# Designing a minibinder against a Rozella allomycis DNA glycosylase

The target sequence is: MENFMAFISKYEYKSVVTKDRHTSSTKKYLELLPLPEYIKDDLNLLFIGINPGIQSSLKQHYYANPINHFWKCIYESGLVPEKVDCTKEEHLLHKYSIGMINYIERPSRSVSEISQQEFNSGRQRIERLLNRYKPKVICFNGKKPYLSFFNSQKADYGQQDKGVFDAFHKSSSEKISKK

The starting binder, 65 residues long, is: MTPEERARQRAIFRQLKAALGYDPEELEPLLAHLSPEEREEFRRRAREYDAARQSGEPVVFVLPD

Co-folded model of the target and the binder:
Amino acid sequence: MENFMAFISKYEYKSVVTKDRHTSSTKKYLELLPLPEYIKDDLNLLFIGINPGIQSSLKQHYYANPINHFWKCIYESGLVPEKVDCTKEEHLLHKYSIGMINYIERPSRSVSEISQQEFNSGRQRIERLLNRYKPKVICFNGKKPYLSFFNSQKADYGQQDKGVFDAFHKSSSEKISKK
Amino acid sequence: MTPEERARQRAIFRQLKAALGYDPEELEPLLAHLSPEEREEFRRRAREYDAARQSGEPVVFVLPD
Repeated sequence: MENFMAFISKYEYKSVVTKDRHTSSTKKYLELLPLPEYIKDDLNLLFIGINPGIQSSLKQHYYANPINHFWKCIYESGLVPEKVDCTKEEHLLHKYSIGMINYIERPSRSVSEISQQEFNSGRQRIERLLNRYKPKVICFNGKKPYLSFFNSQKADYGQQDKGVFDAFHKSSSEKISKK
Repeated sequence: MTPEERARQRAIFRQLKAALGYDPEELEPLLAHLSPEEREEFRRRAREYDAARQSGEPVVFVLPD
């Protein structure tokens, strides 16, 4: 039998989920923490992900799962002129005015675990952040946060058409910018 | 992620760099491997970004997840 501590570490949060799920409401997941918000005034670019995965929450870094290509794409594309990894969120924020947040703060194993109500609350939060900080470029990492934010049924990858905010502003009681 | 999806992701990240308002001379070395038609399309998109930025509307991108 393997070392008991190694066995426990491997299954601690999963054992709560995989037991008779209905009896484990008293079982503690390892409490997974949301990620810090990397946001400030005068951002050039704000990345908006869906929510933290388990690896990212445990490591407390955005896109920290080793199979995620996000950080590799940042330096391979030349978006910044130096090699960076998931430990460089503050460096990107302060030196390059590149921020990172998630649409949903709660970590989960998959997006399918996130309720529609959580997406509704997340939309309100993201709206407040965008109105407050007004980044010049917004990049949704994945279609889901984009579709949820704009209340849209489909999207293509890449740059979105000018005027996507026209419909959004009409749904907001606070913004009268049509003219 | 498939090789095609990864190539698409990298292409979008290059467009993000252009959208940040980098000097075209800083970007031209990154374009050197593109055909003349691809380079012109890139420059056209950069001009569209500049126009949108001057209007005060944020430019919006969607990445593959």

The target is a G/T mismatch domain-containing DNA glycosylase from Rozella allomycis, possibly just one domain of the protein. The binder's first helix lies against target residues 73 to 79 and a nearby sheet. Its strand, residues 59 to 63, forms backbone hydrogen bonds with target residues 136 to 142 on one side and 158 to 160 on the other.

All structures and binding outcomes here are computed, and none has been measured. Each round edits the binder and compares it with the current lead, initially the starting design.

## The strand and its approach

What happens if Pro58, just before the strand, changes to Leu, and Leu63, at its end, to Ile? Predicted affinity stays about the same, and neither edit is kept. Leu58 rests on the target's Ile138 and Phe165 as proline does. Ile63 preserves the packing and the backbone bonds to target Phe140 and Gly142, so both swaps look conservative.

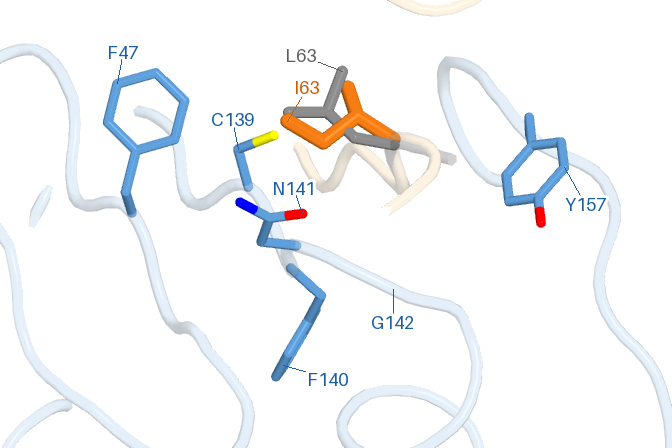
Leu63 to Ile near target Phe47, Cys139 and Asn141, with the old side chain gray, the new one orange and target residues blue. Dashes in these pictures mark polar contacts in a single prediction; the text follows the consensus of the predictions, so the two can differ.

How about Ser55 to Gln, in the third helix? The calculation shows no real preference, so serine stays. It only grazes the target's Lys162, and the longer glutamine finds no lasting partner.

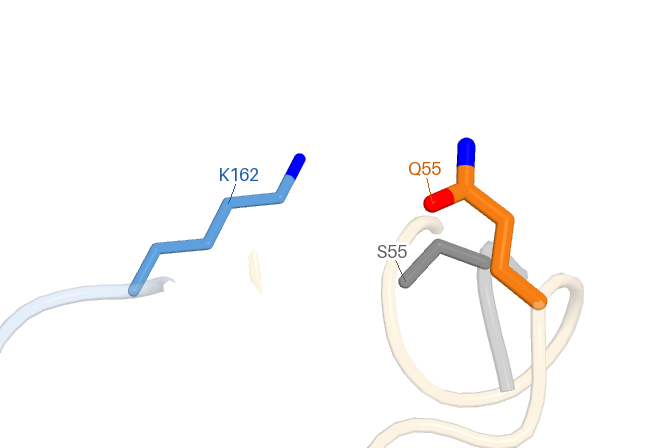
Ser55 to Gln near target Lys162.

## The helices and the tail

What does Phe13 to Leu do in the first helix? It is predicted to improve binding and gives a new lead. Leucine retains the target's Phe47, Cys73, Ile74 and Ser77, giving up Phe70. Meanwhile, binder Arg10 gains a salt bridge to target Glu76, and binder Arg14 a hydrogen bond to that residue's backbone. The smaller side chain may let the helix settle into these polar contacts, although some packing is lost elsewhere.

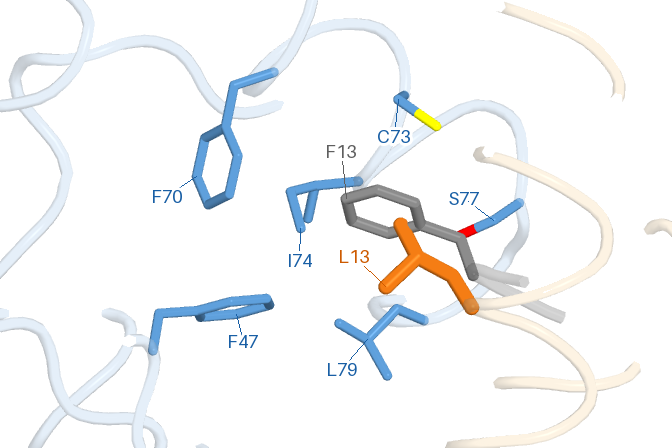
Phe13 to Leu among target Phe47, Phe70, Cys73, Ile74 and Ser77.

What follows from Leu16 to Ile, a turn further along, with Pro64 to Glu in the tail? Predicted affinity rises, and both edits join the current lead. Ile16 stays on the target's Leu45 and Cys139 but leaves Val137, while Glu64 lies against target Tyr157 as proline does. Binder Lys17 gains a hydrogen bond to the backbone of target Leu79. That bond may help, but neither edit can be credited alone.

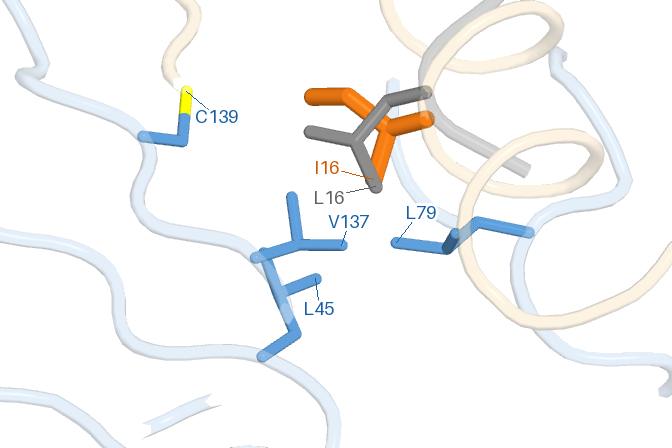
Leu16 to Ile beside target Leu45, Val137 and Cys139.

And Pro29 to Trp, in the second helix? This is predicted to impair binding and is dropped. Proline has no stable target contact, whereas tryptophan reaches the target's Met1. The binder shifts, and its Lys17 loses the bonds to the backbone of target Gly78 and Leu79. The new packing apparently fails to pay for the displacement.

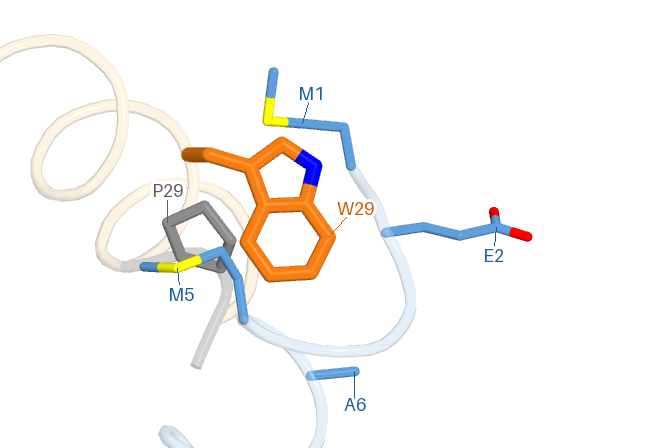
Pro29 to Trp near target Met1 and Met5, with the old binder laid onto the new pose.

## The target's sheet and the loop beside it

How does the binder respond to Lys17 to Arg in the first helix and Phe61 to Tyr in mid-strand? Predicted affinity falls sharply, and both are discarded. Tyr61 keeps the ring's packing and adds a hydrogen bond to target Gln159. Arg17 still touches target Gly78 and Leu79 but no longer bonds to their backbone, and binder Arg14 loses its bonds too. These losses are a plausible cause, though the tyrosine may share the blame.

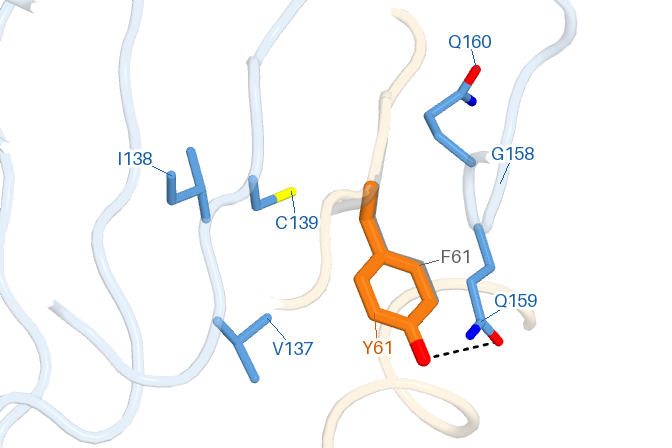
Phe61 to Tyr among target Val137, Cys139, Gly158 and Gln159.

What if Phe61 goes to Leu instead, with Leu30 to Glu in the second helix? The calculation strongly disfavors the pair, so the current lead stands. Leu61 holds the strand pairing but loses the ring's reach to target Val137 and Cys139. Glu30 gives up leucine's packing on target Gly78, and binder Arg14 and Lys17 lose hydrogen bonds nearby. Either edit could be responsible.

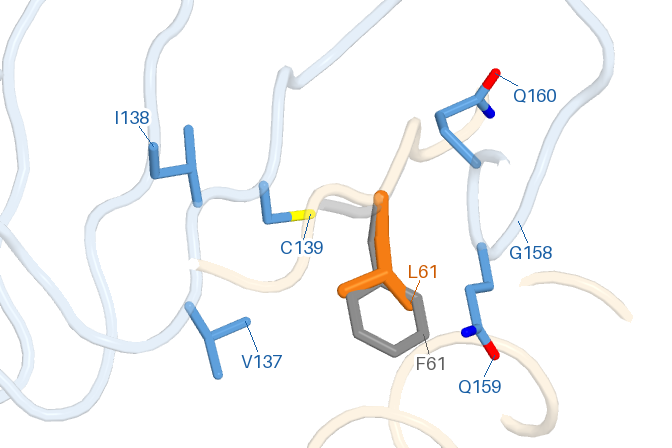
Phe61 to Leu near target Val137, Cys139 and Gln159.

What comes of Pro58 to Val and Val59 to Ile, where the strand begins? This design is predicted to bind more tightly and becomes the current lead. The contacts do not explain why: Val58 still meets the target's Ile138 and Phe165, and Ile59 keeps the backbone bonds to target Lys136 and Ile138. Valine suits an extended backbone, which might contribute.

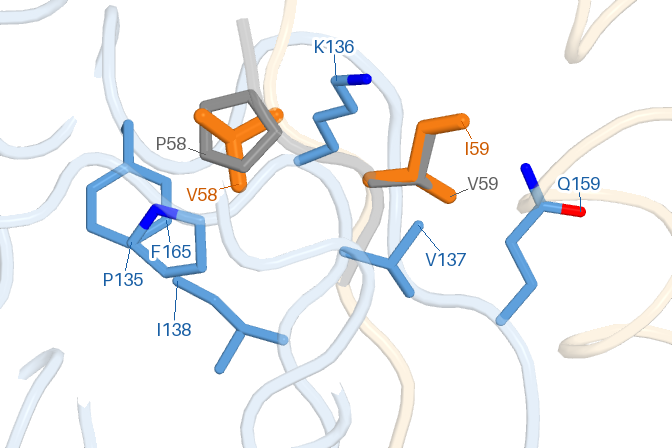
Pro58 to Val and Val59 to Ile beside target Lys136, Ile138 and Phe165.

Now consider Val60 to Ile in the strand and Asp65 to Pro at the tip: what changes? Predicted affinity hardly moves, and neither is adopted. Ile60 remains among the target's Phe140, Tyr146 and Phe165, trading Val164 for Phe150. Pro65 packs against target Asn141 and Gly142, which aspartate only brushes. The aromatic pocket seems to have room for an extra carbon.

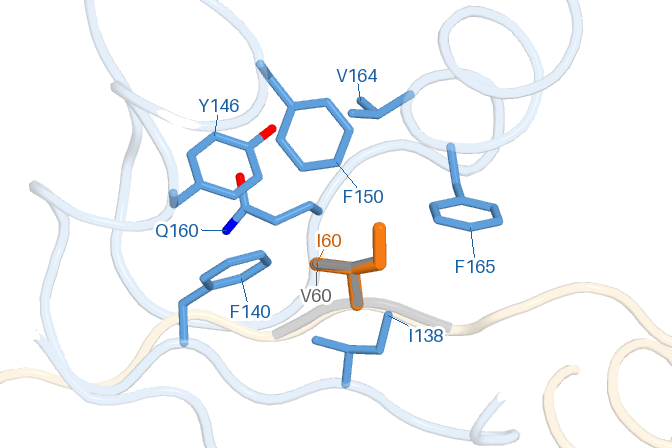
Val60 to Ile among target Phe140, Tyr146, Phe150 and Phe165.

## The face of the first helix

What is the effect of Arg10 to Lys with Leu13 to Ala? Predicted binding is essentially unchanged, leaving the current lead in place. Lysine preserves the salt bridge to target Glu76 and adds contact with Cys73. Alanine loses leucine's packing partners and touches target Leu79 instead. Unless the lysine is compensating, position 13 needs little bulk.

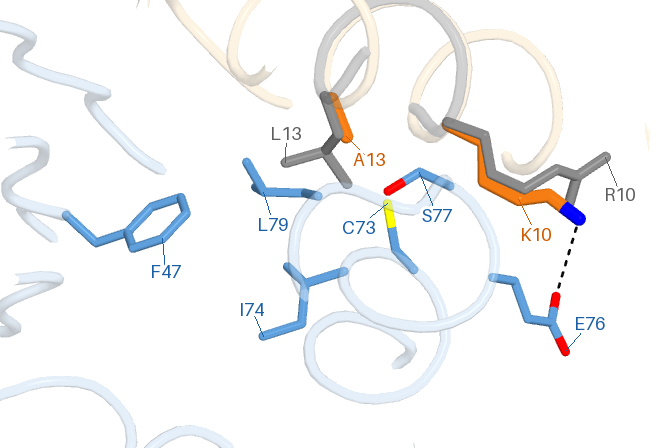
Arg10 to Lys and Leu13 to Ala near target Phe47, Cys73, Glu76 and Leu79.

What about Arg10 to Asn together with Leu30 to Asn? The result is predicted to bind far more weakly and is set aside. Neutral Asn10 offers target Glu76 a hydrogen bond in place of the salt bridge. Asn30 exchanges packing on target Ser77 and Gly78 for a bond to the Tyr75 backbone, and binder Arg14 loses its backbone bonds. The lost charge, the lost packing or both may matter.

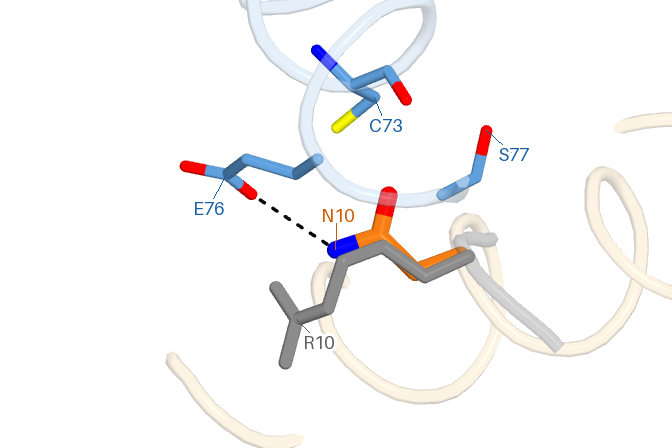
Arg10 to Asn beside target Cys73, Glu76 and Ser77.

Where does Arg14 to Ala, combined with Val60 to Ile, take the design? Predicted affinity falls steeply, and neither edit survives. Arginine bonds to the backbone of target Glu76 and Ser77, at the end of a helix where free carbonyls welcome a positive donor. Alanine cannot do this. Ile60 repeats the contacts of its earlier, neutral round, so the alanine is the likelier cause.

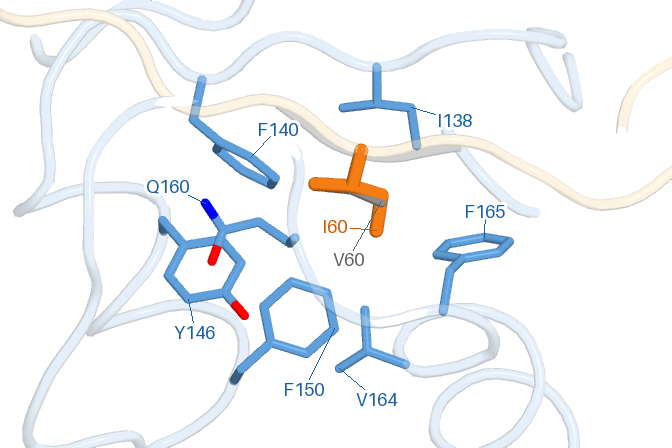
Val60 to Ile near target Phe140, Tyr146, Phe150 and Val164.

## The helix and the strand's flanks

How do Leu20 to Ile, late in the first helix, and Asp65 to Gly fare? They are disfavored by the calculation and left behind. Ile20 touches the target's Asn44 and Val137 just as leucine does, and Gly65 adds a backbone bond to target Asn141. Binder Lys17 loses its bond to target Leu79, but a neutral round loses it too, so the cause is unclear.

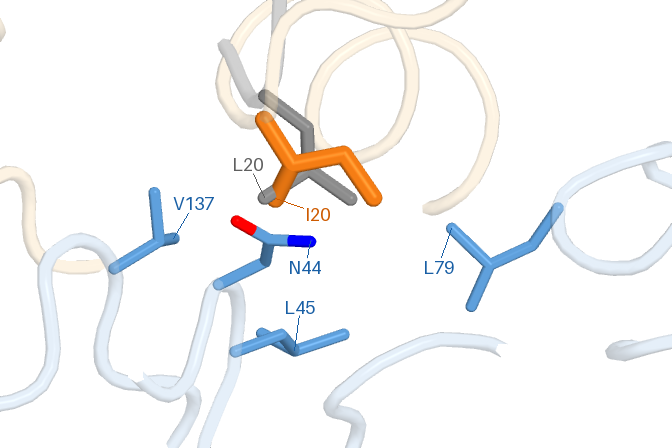
Leu20 to Ile near target Asn44 and Val137.

What results from Arg14 to Phe with Glu57 to Asp, in the loop before the strand? The pair is predicted to impair binding and is not retained. Asp57 escapes glutamate's proximity to the like-charged target Asp166. Phe14, however, barely reaches target Ser77 and has no side-chain donor. As with alanine, the missing hydrogen bonds probably count.

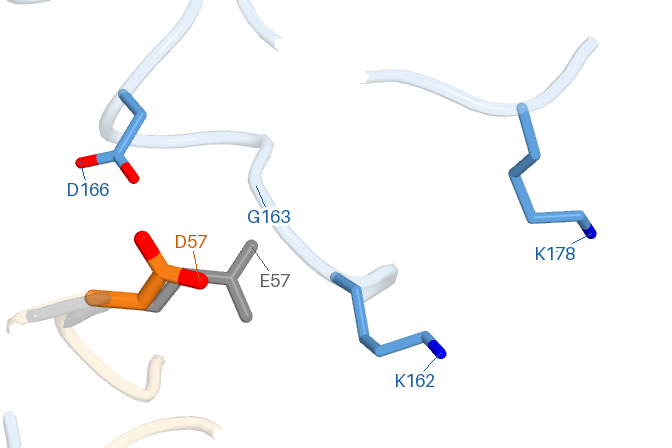
Glu57 to Asp near target Lys162, Gly163 and Asp166.

Does Glu64 to Asp make a difference in the tail? Predicted affinity holds level, so glutamate remains. Aspartate keeps the packing on target Tyr157 and adds a hydrogen bond to it. Such a bond may gain little if it merely replaces one to water.

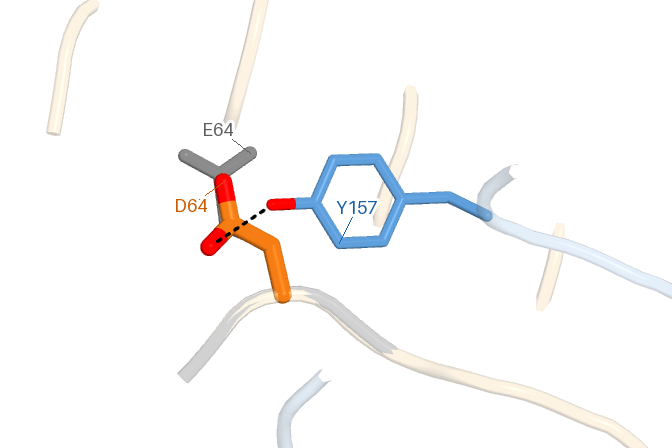
Glu64 to Asp beside target Tyr157.

What happens with Lys17 to Tyr and Glu64 to Gln? Predicted affinity drops heavily, and the current lead is unchanged. Gln64 still rests on target Tyr157. Tyr17 touches target Leu79 but loses Gly78 and the backbone bonds to both. This points to position 17, though the lost charge at 64 is not tested alone.

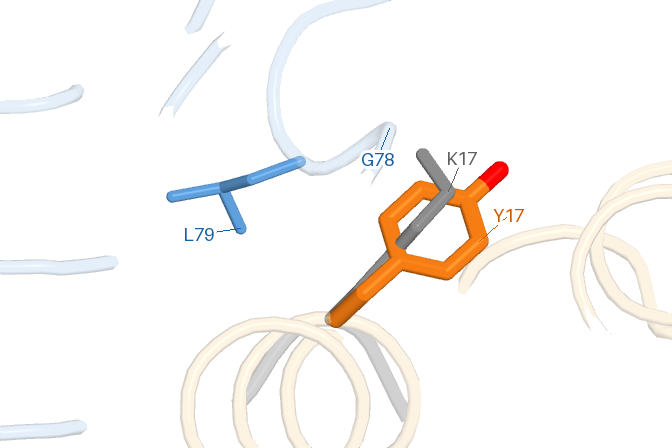
Lys17 to Tyr beside target Gly78 and Leu79.

And Lys17 to Ala, paired with Val60 to Ile? This design is predicted to bind much more weakly and is also dropped. Ala17 touches only target Leu79, while Ile60 sits in its familiar pocket. Arginine, tyrosine and alanine all fail to reproduce lysine's backbone bonds, suggesting that its particular reach and amino group matter.

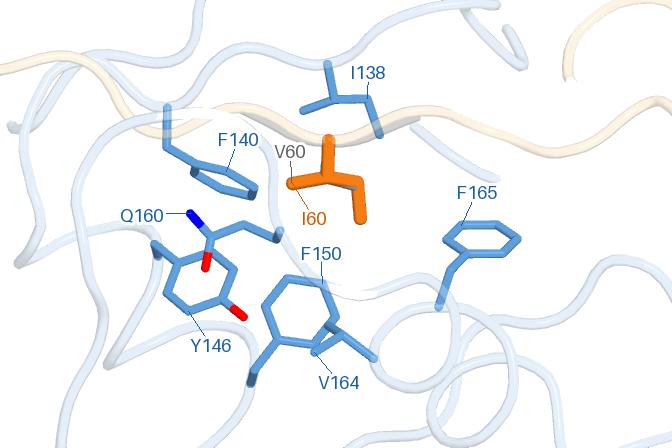
Val60 to Ile within the pocket of target Phe140, Tyr146 and Phe165.

## The interface as a whole

The best design carries Phe13 to Leu, Leu16 to Ile, Pro58 to Val, Val59 to Ile and Pro64 to Glu. It is predicted to bind far more tightly than the start, with a confidently modelled interface.

Its sequence is: MTPEERARQRAILRQIKAALGYDPEELEPLLAHLSPEEREEFRRRAREYDAARQSGEVIVFVLED

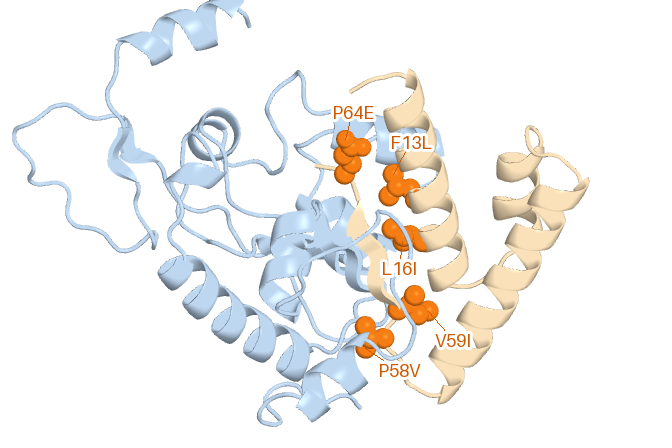
The final complex, with the target pale blue, the binder pale orange and side chains that differ from the start as orange spheres.

The predictions favor a binder strand paired with the target along positions 59 to 63, with Val58 and Ile59 at its entrance. Position 60 takes valine or isoleucine in the aromatic pocket, and phenylalanine is the best-supported choice at 61.

On the first helix, they favor a positive residue at 10 facing target Glu76, with Arg14 and Lys17 bonding to the target backbone between Glu76 and Leu79. Leucine is preferred to phenylalanine at 13, and Ile16 and Leu20 supply hydrophobic packing, as does Leu30 from the second helix. Many of these preferences rest on paired edits.

The calculations argue against replacing Arg14 or Lys17, making position 30 polar, or putting tryptophan at 29. Extra contacts at the tail bring no clear predicted gain.